Researcher: The target, a Pseudomonas MORN repeat-containing protein, presents strands where aromatic side chains lie among charged ones. How can a small helical binder cover the greasy parts while satisfying the charges?

The target sequence is: MRVLTLVLMLLATSAAAFERVPQRLLKELAPPVLDGDGCARSTDEIHKEIVDGKLVGCGAQANGQRSGYWVYETNGGFVMHGWYRDGERIGTWLALTTAGNLVGVWRHDAASAEHGVSYGLEKDGRLAWKQIHVHGQRVFNCEGWEWPC

The starting binder is: GLYMDKMFLKFYIKKYLHSLARKNPNNPDSEKVKKKLYEFMDEVIKKAKKAGISLETIKKTLDEIYEEYSEVGNSPKLIQLDIMKERLEEKM

Computed backbone of the complex, before any changes:
């Protein structure tokens, strides 16, 4: 049976999907080797979510909790990328549009608290907001074009 | 289903408010803007319900965003968040 729809969605999440992401963020994200369907290779069971014949998200699970590298499509046409440990986000997380434009960056410490610089972007790269946290405590906050960062 | 969690919910609301403020710089609570805010909140509630996110979680998220905008001073977004909270309260 033809799986052309799934292949097209997975190609959109390939290395080409990251071409507009700054290299330093790609190094922080450190995406693993991906299979042909765009899902991370893992020794854990890979969970794949399919809606209306389209792969909309995948990643590993361990003991019923998300683990390892995850990619998933959200409401509003965004694609989230990042790492889970024991069901909690760790490290750097990215939000892209489905066209591959970077629109969100979060950073987390090992306890899954926000830690480091986080920001939102317009599709054209203009800064929408920026925050800095130290182990969950917000120490810098800049909100929008009316208050330039 | 498509994913919605608290981190994404907050991001989604903030992106909408940023876009709305950019498109409506001089009229943060006109009838046109109020209608848009109500429609957006209805959509957020609908999507959150499908994802198993409670109305209380939406309220907490709006309160967090309100605090963040308050830290940088009064802004049209505080007025708009109050309109969104009023709509949410009507649904609770």
């Amino acid at each position: 049976m033809r799986v052309l729809t799934l292949v097209l969605m997975l190609l959109a999440t390939s290395a080409a999907a990251f071409e507009r992401v700054p290299q330093r963020l790609l190094k922080e994200l450190a995406p693993p080797v991906l299979d042909g369907d765009g899902c991370a290779r893992s020794t854990d069971e890979i969970h794949k979510e399919i809606v209306d014949g389209k792969l909309v998200g995948c990643g590993a699970q361990a003991n019923g909790q998300r683990s390892g590298y995850w990619v998933y499509e959200t409401n509003g046409g965004f694609v989230m990328h990042g790492w889970y440990r024991d069901g909690e986000r760790i490290g750097t997380w990215l939000a892209l549009t489905t066209a591959g434009n970077l629109v969100g960056v979060w950073r987390h410490d090992a306890a899954s608290a926000e830690h480091g610089v986080s920001y939102g972007l317009e599709k054209d790269g203009r800064l929408a907001w920026k925050q800095i946290h130290v182990h969950g405590q917000r120490v810098f906050n800049c909100e929008g074009w009316e208050w330039p960062c | 289903g498509l994913y919605m969690d608290k981190m994404f919910l907050k991001f989604y609301i903030k992106k909408y408010l940023h876009s709305l403020a950019r498109k409506n710089p001089n009229n943060p609570d006109s009838e046109k803007v109020k209608k848009k805010l109500y429609e957006f909140m209805d959509e957020v509630i609908k999507k959150a319900k499908k994802a198993g996110i409670s109305l209380e979680t939406i309220k907490k998220t709006l309160d967090e965003i309100y605090e963040e905008y308050s830290e940088v001073g009064n802004s049209p977004k505080l007025i708009q968040l109050d309109i969104m909270k009023e709509r949410l309260e009507e649904k609770m």

Modeller: Every structure here, and every gain, loss or tie, is a computed estimate, not a measurement.

Researcher: Binder loop residue Tyr3 rests against target Arg66 and Tyr72. Does p.Tyr3Gln improve predicted affinity?

Modeller: No, predicted affinity is steady, and the baseline stays. Gln3 only grazes those residues, so the ring's contacts seem dispensable.

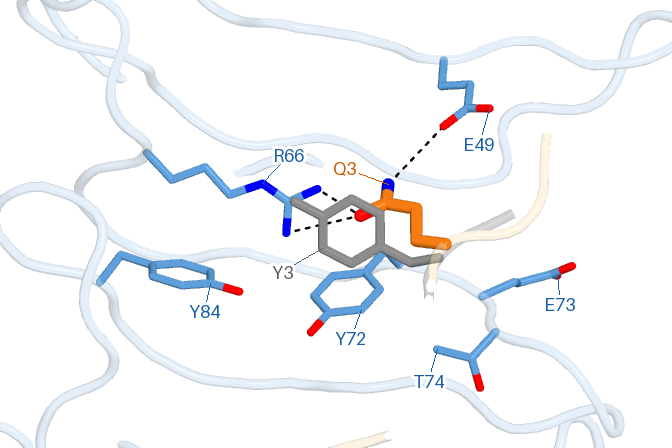
The p.Tyr3Gln site near target Arg66 and Tyr72, with the old side chain gray, the new one orange and target residues blue. Each close-up shows one of several predicted models, with close polar atoms joined by dashes; the text goes by what most predictions agree on, which may be fewer bonds.

Researcher: Binder Gly1 skims target Val51. Glu68, in the binder's third helix, forms a salt bridge with target Arg138 and hydrogen-bonds to Gln131 and Asn141, near the like-charged Glu143. Is p.Gly1Glu with p.Glu68Tyr better, worse or the same?

Modeller: Far worse in predicted binding, with no reliable placement on the target. Losing the salt bridge may matter, but the mutations aren't separable.

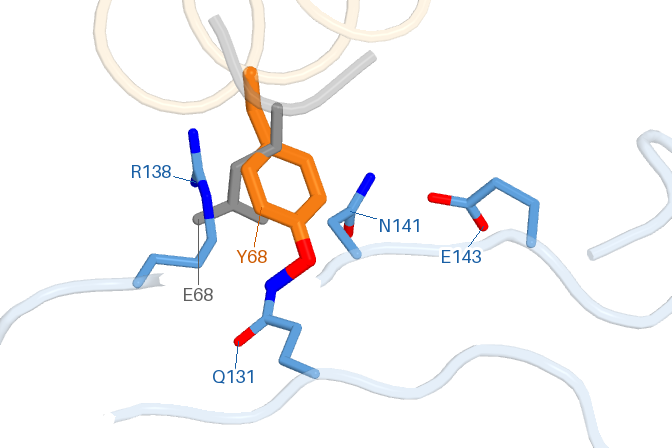
The p.Glu68Tyr site with target Gln131, Arg138 and Asn141.

Researcher: Binder Tyr12, in the first helix, brushes target Asn75, Gly76 and Phe78. True or false: p.Tyr12Phe with p.Glu68Arg, again replacing Arg138's partner, would favor binding.

Modeller: False; predicted binding falls sharply, and no dependable complex emerges. Arg68 could repel target Arg138, though the lost Tyr12 hydroxyl may contribute.

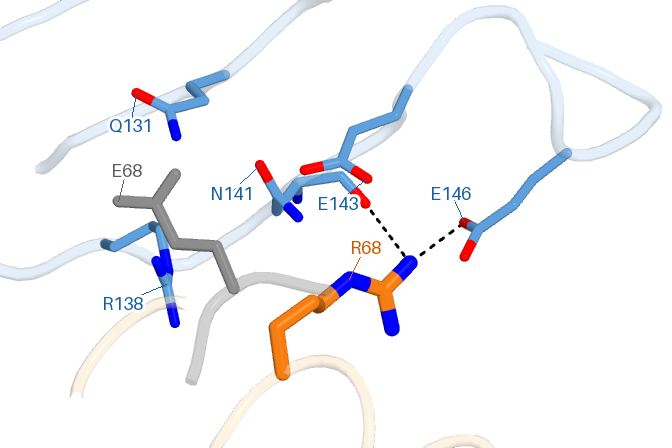
The p.Glu68Arg site with target Arg138 and Glu143.

Researcher: Binder Met7, in the first helix, lies against target Arg89 and Trp106. What's p.Met7Tyr likely to do alongside p.Tyr3Asp, at the Arg66 and Tyr72 contact?

Modeller: Likely diminish binding greatly. The pose is uncertain, so contacts can't explain it. A rigid ring might fit poorly where methionine bends, or Asp3 might be responsible.

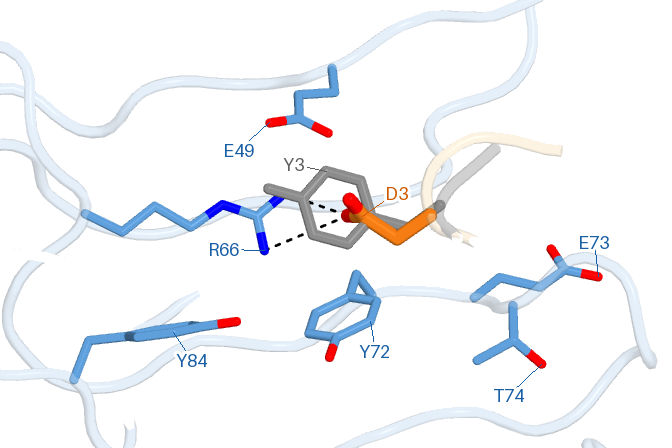
The p.Tyr3Asp site with target Glu49, Arg66 and Tyr72.

Researcher: Binder loop residue Leu2 touches target Val56. Does p.Leu2Lys with p.Met7Arg, at the Arg89 and Trp106 contact, improve affinity?

Modeller: No, predicted affinity drops steeply, without a trustworthy pose. Both mutations put charge where greasy side chains were, and Arg7 might repel target Arg89.

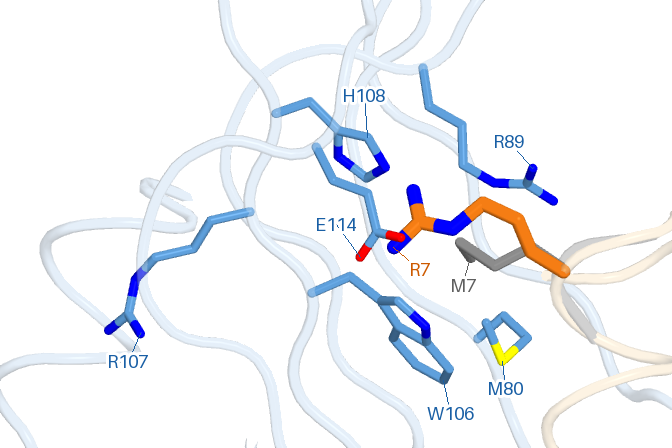
The p.Met7Arg variant laid onto the earlier pose, with target Arg89 and Trp106.

Researcher: Binder Lys15, in the first helix, meets target Phe78 and Trp129 and hydrogen-bonds to Leu121's backbone. Lys47, in the second, touches target Asn75. How does p.Lys15Tyr with p.Lys47Gln compare with the baseline?

Modeller: Better in predicted binding, and it becomes the baseline. Tyr15 covers target Phe78 and Val103, while Gln47 hydrogen-bonds to Asn75. A ring plausibly suits that hydrophobic patch, and an amide suits asparagine, but neither earns sole credit. The binder's salt bridge to target Glu143 also shifts from Lys14 to Lys77.

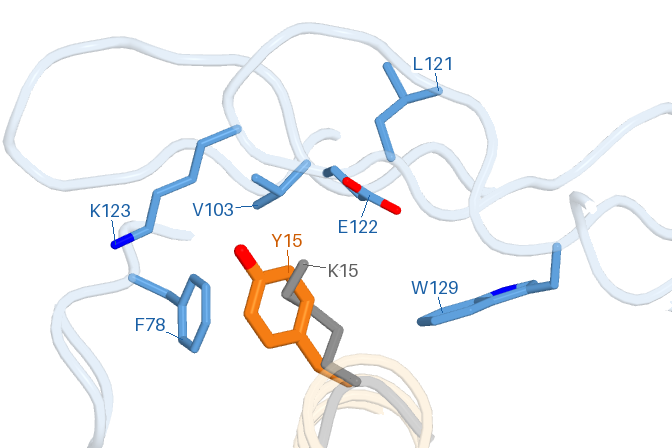
The p.Lys15Tyr site with target Phe78, Val103 and Trp129.

Researcher: Binder Lys14 leans on target Trp129, and Ser75, in the fourth helix, grazes target Trp147. True or false: p.Lys14Leu with p.Ser75Asp would favor binding.

Modeller: False; it is predicted to disfavor binding heavily, leaving no credible pose. Removing a positive charge and adding a negative one may be costly near target Glu143.

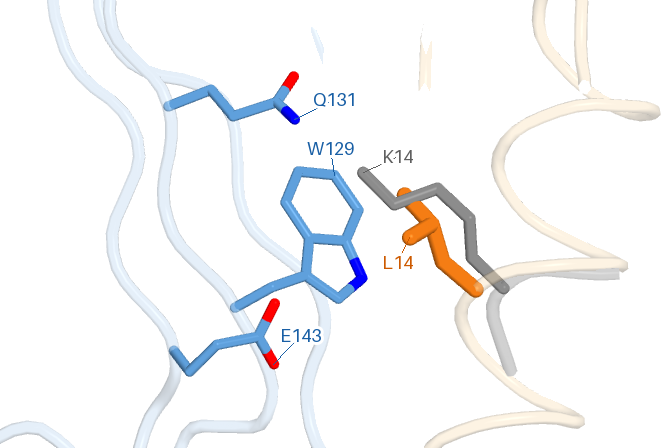
The p.Lys14Leu site with target Trp129 and Glu143.

Researcher: In this baseline, binder Leu2 has no steady contact, while third-helix Glu71 pairs with target Arg138 and hydrogen-bonds to Asn141. What's p.Leu2Ala with p.Glu71Leu likely to do?

Modeller: Likely nothing to binding, so neither is kept. Ala2 skims target Glu49, and Leu71 hardly reaches Arg138. Perhaps binder Glu68 satisfies that arginine well enough.

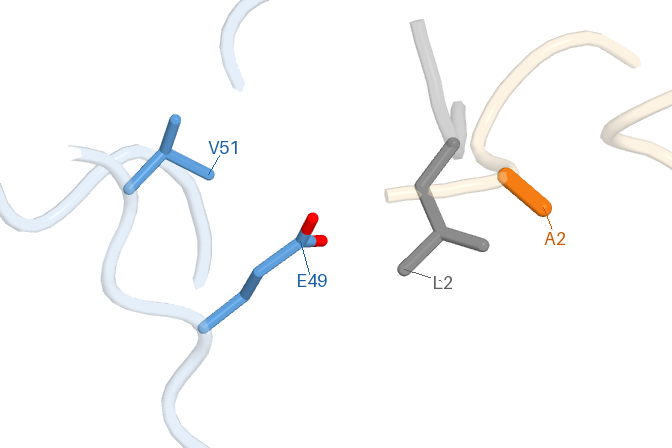
The p.Leu2Ala site with target Glu49 and Val51.

Researcher: Binder Phe8, in the first helix, sits against target Thr74, Asn75 and Phe78. Does p.Phe8Asp improve affinity?

Modeller: Yes, predicted affinity improves, making this the baseline. Asp8 forms a salt bridge with target Arg89, hydrogen-bonds to Tyr72 and contacts Thr74 and Met80. Binder Tyr3 also gains a backbone hydrogen bond to target Thr74. The carboxylate apparently uses polar partners that phenylalanine cannot.

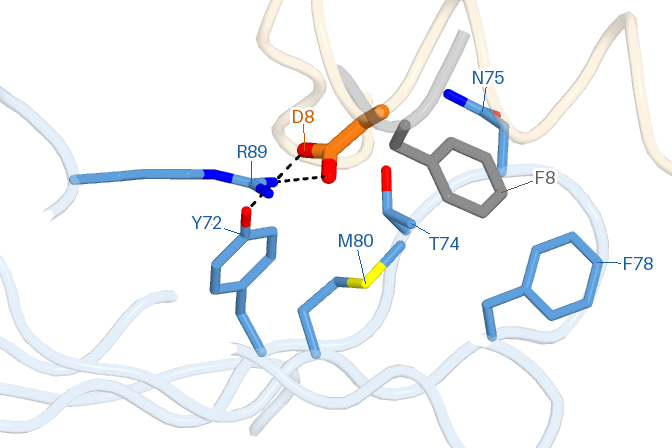
The p.Phe8Asp site with target Tyr72, Thr74 and Arg89.

Researcher: Binder Tyr69, in the third helix, rests on target Glu143. Is p.Tyr69Met better, worse or the same?

Modeller: About the same in predicted binding, and not kept. Met69 makes the same contact, suggesting that it needs no ring.

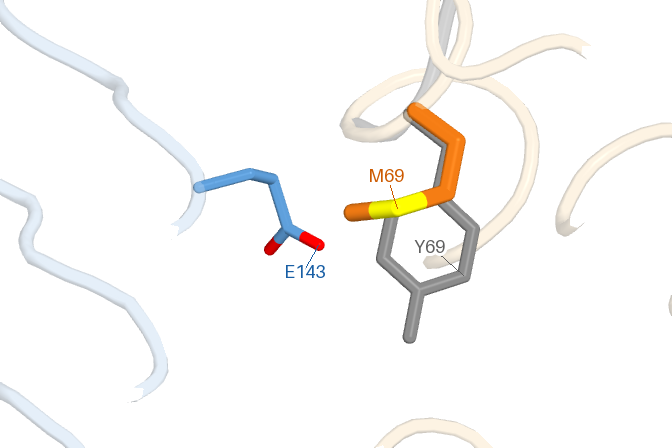
The p.Tyr69Met site with target Glu143.

Researcher: Binder Tyr3 still contacts target Arg66, Tyr72 and Thr74, and fourth-helix Pro76 meets target Trp147. True or false: p.Tyr3Gln with p.Pro76Trp would favor binding.

Modeller: False; predicted binding is essentially unaffected, so the baseline holds. Gln3 hydrogen-bonds to target Glu49 and Arg66. Trp76 lies against target Trp145 instead, and binder Asn74 leaves Trp147. Gains and losses may cancel.

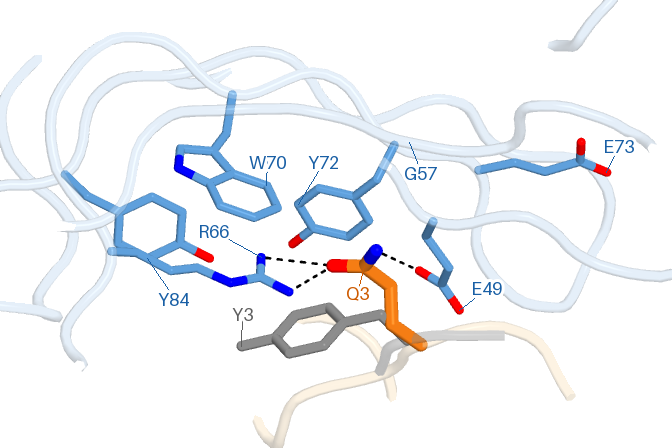
The p.Tyr3Gln site with target Glu49, Arg66 and Tyr72.

Researcher: Binder Phe11, in the first helix, nestles among target Phe78, Ala95, Val103, Gly104, Trp106 and Trp129. What's p.Phe11Arg likely to do?

Modeller: Likely diminish binding. Arg11 reaches target Phe78, Met80 and Trp106 but loses the rest, while binder Lys14 and Tyr15 also shed contacts. A flexible, charged side chain presumably fills this hydrophobic pocket poorly.

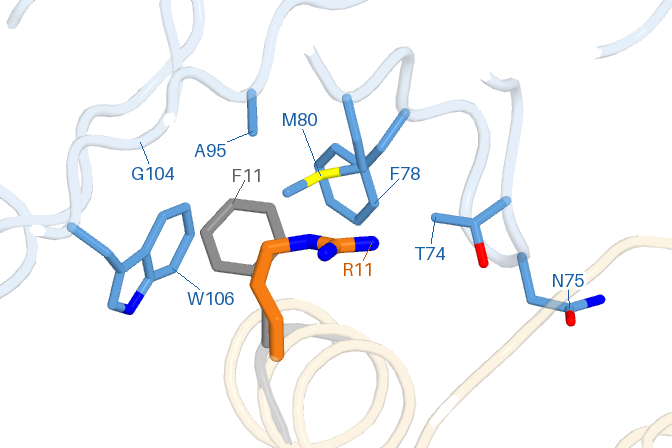
The p.Phe11Arg site with target Phe78, Met80 and Trp106.

Researcher: Binder Lys14 still leans on target Trp129. Does p.Lys14His improve affinity?

Modeller: No, predicted affinity holds level, and lysine stays. His14 keeps that contact and hydrogen-bonds to target Glu143, so lysine itself seems unnecessary.

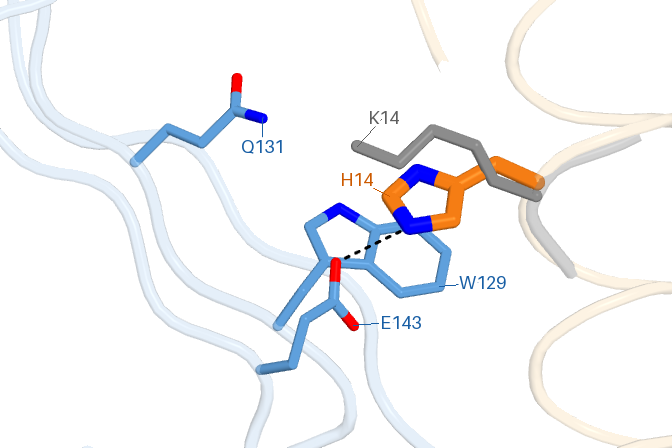
The p.Lys14His site with target Trp129 and Glu143.

Researcher: Binder Tyr15 now contacts target Phe78, Val103, Trp129 and Leu121's backbone, and binder Gln47 touches target Asn75. How does p.Tyr15Gln with p.Gln47Ile compare?

Modeller: The same in predicted binding, so neither is kept. Gln15 retains target Phe78 and hydrogen-bonds to Trp129 and Leu121's backbone, while Ile47 still touches Asn75. Polar bonding may compensate for the missing ring.

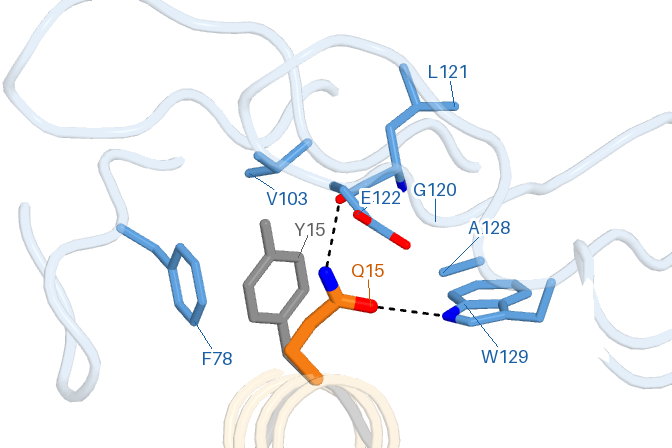
The p.Tyr15Gln site with target Phe78, Leu121 and Trp129.

Researcher: True or false: p.Gln47Arg alone, at that contact with target Asn75, would favor binding.

Modeller: False; predicted binding hardly moves, and glutamine stays. Arg47 touches the same residue. This tolerance hints that Tyr15 drove the earlier paired gain, without proving it.

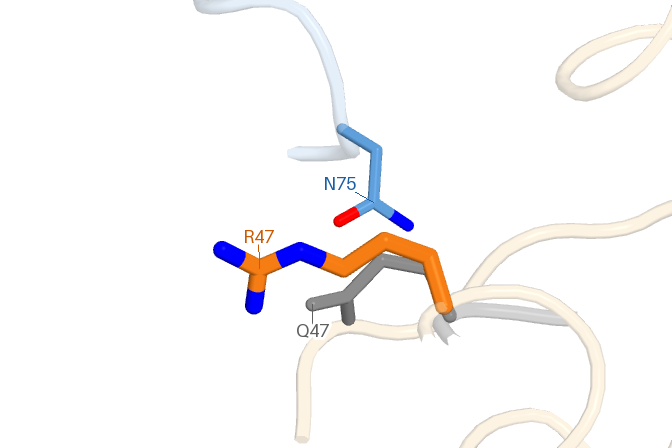
The p.Gln47Arg site with target Asn75.

Researcher: In the binder's loops, Asp5 forms a salt bridge with target Arg89, while Asn74 hydrogen-bonds to target Glu143 and touches Trp147. What's p.Asp5Gln with p.Asn74Phe likely to do?

Modeller: Likely diminish binding, so the baseline stands. Gln5 merely brushes target Arg66 and Tyr84, and Phe74 grazes Trp147. Either lost polar link could explain the decline.

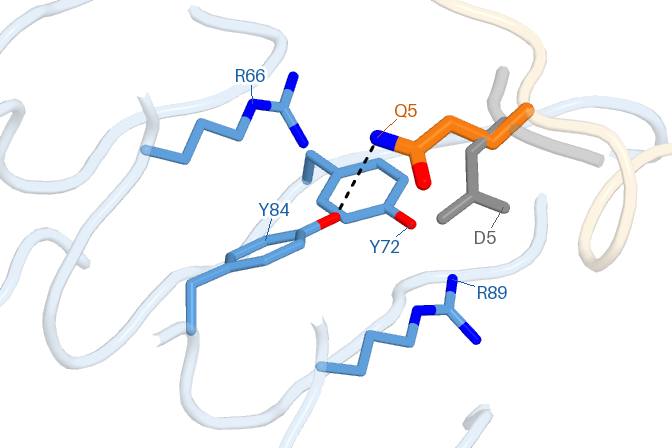
The p.Asp5Gln site with target Arg66, Tyr84 and Arg89.

Researcher: Which design comes out best overall?

Modeller: The one carrying p.Phe8Asp, p.Lys15Tyr and p.Lys47Gln, which is predicted to bind better than the start, with a confidently modelled interface.

Its sequence is: GLYMDKMDLKFYIKYYLHSLARKNPNNPDSEKVKKKLYEFMDEVIKQAKKAGISLETIKKTLDEIYEEYSEVGNSPKLIQLDIMKERLEEKM

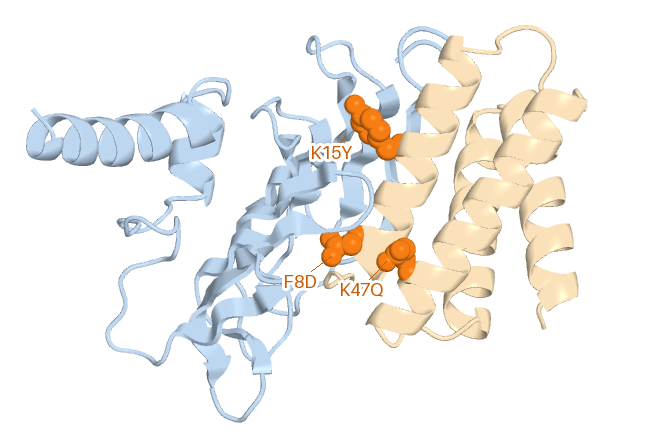
The final complex, with the target pale blue, the binder pale orange and the mutated side chains as orange spheres.

Researcher: What does this target want from a binder?

Modeller: The predictions favor a first helix with Phe11 in the hydrophobic pocket and Asp8 facing target Arg89 and Tyr72. Binder position 15 suits tyrosine, or glutamine in the pairing tried, against target Phe78 and Trp129. Binder positions 3, 14, 47 and 69 tolerate some substitution.

They also favor keeping the binder's flexible Met7, acidic Asp5 and Glu68, and polar Asn74, though that evidence comes only from paired mutations. Avoid arginine in place of Phe11, and be wary of positive charge facing target Arg89 or Arg138.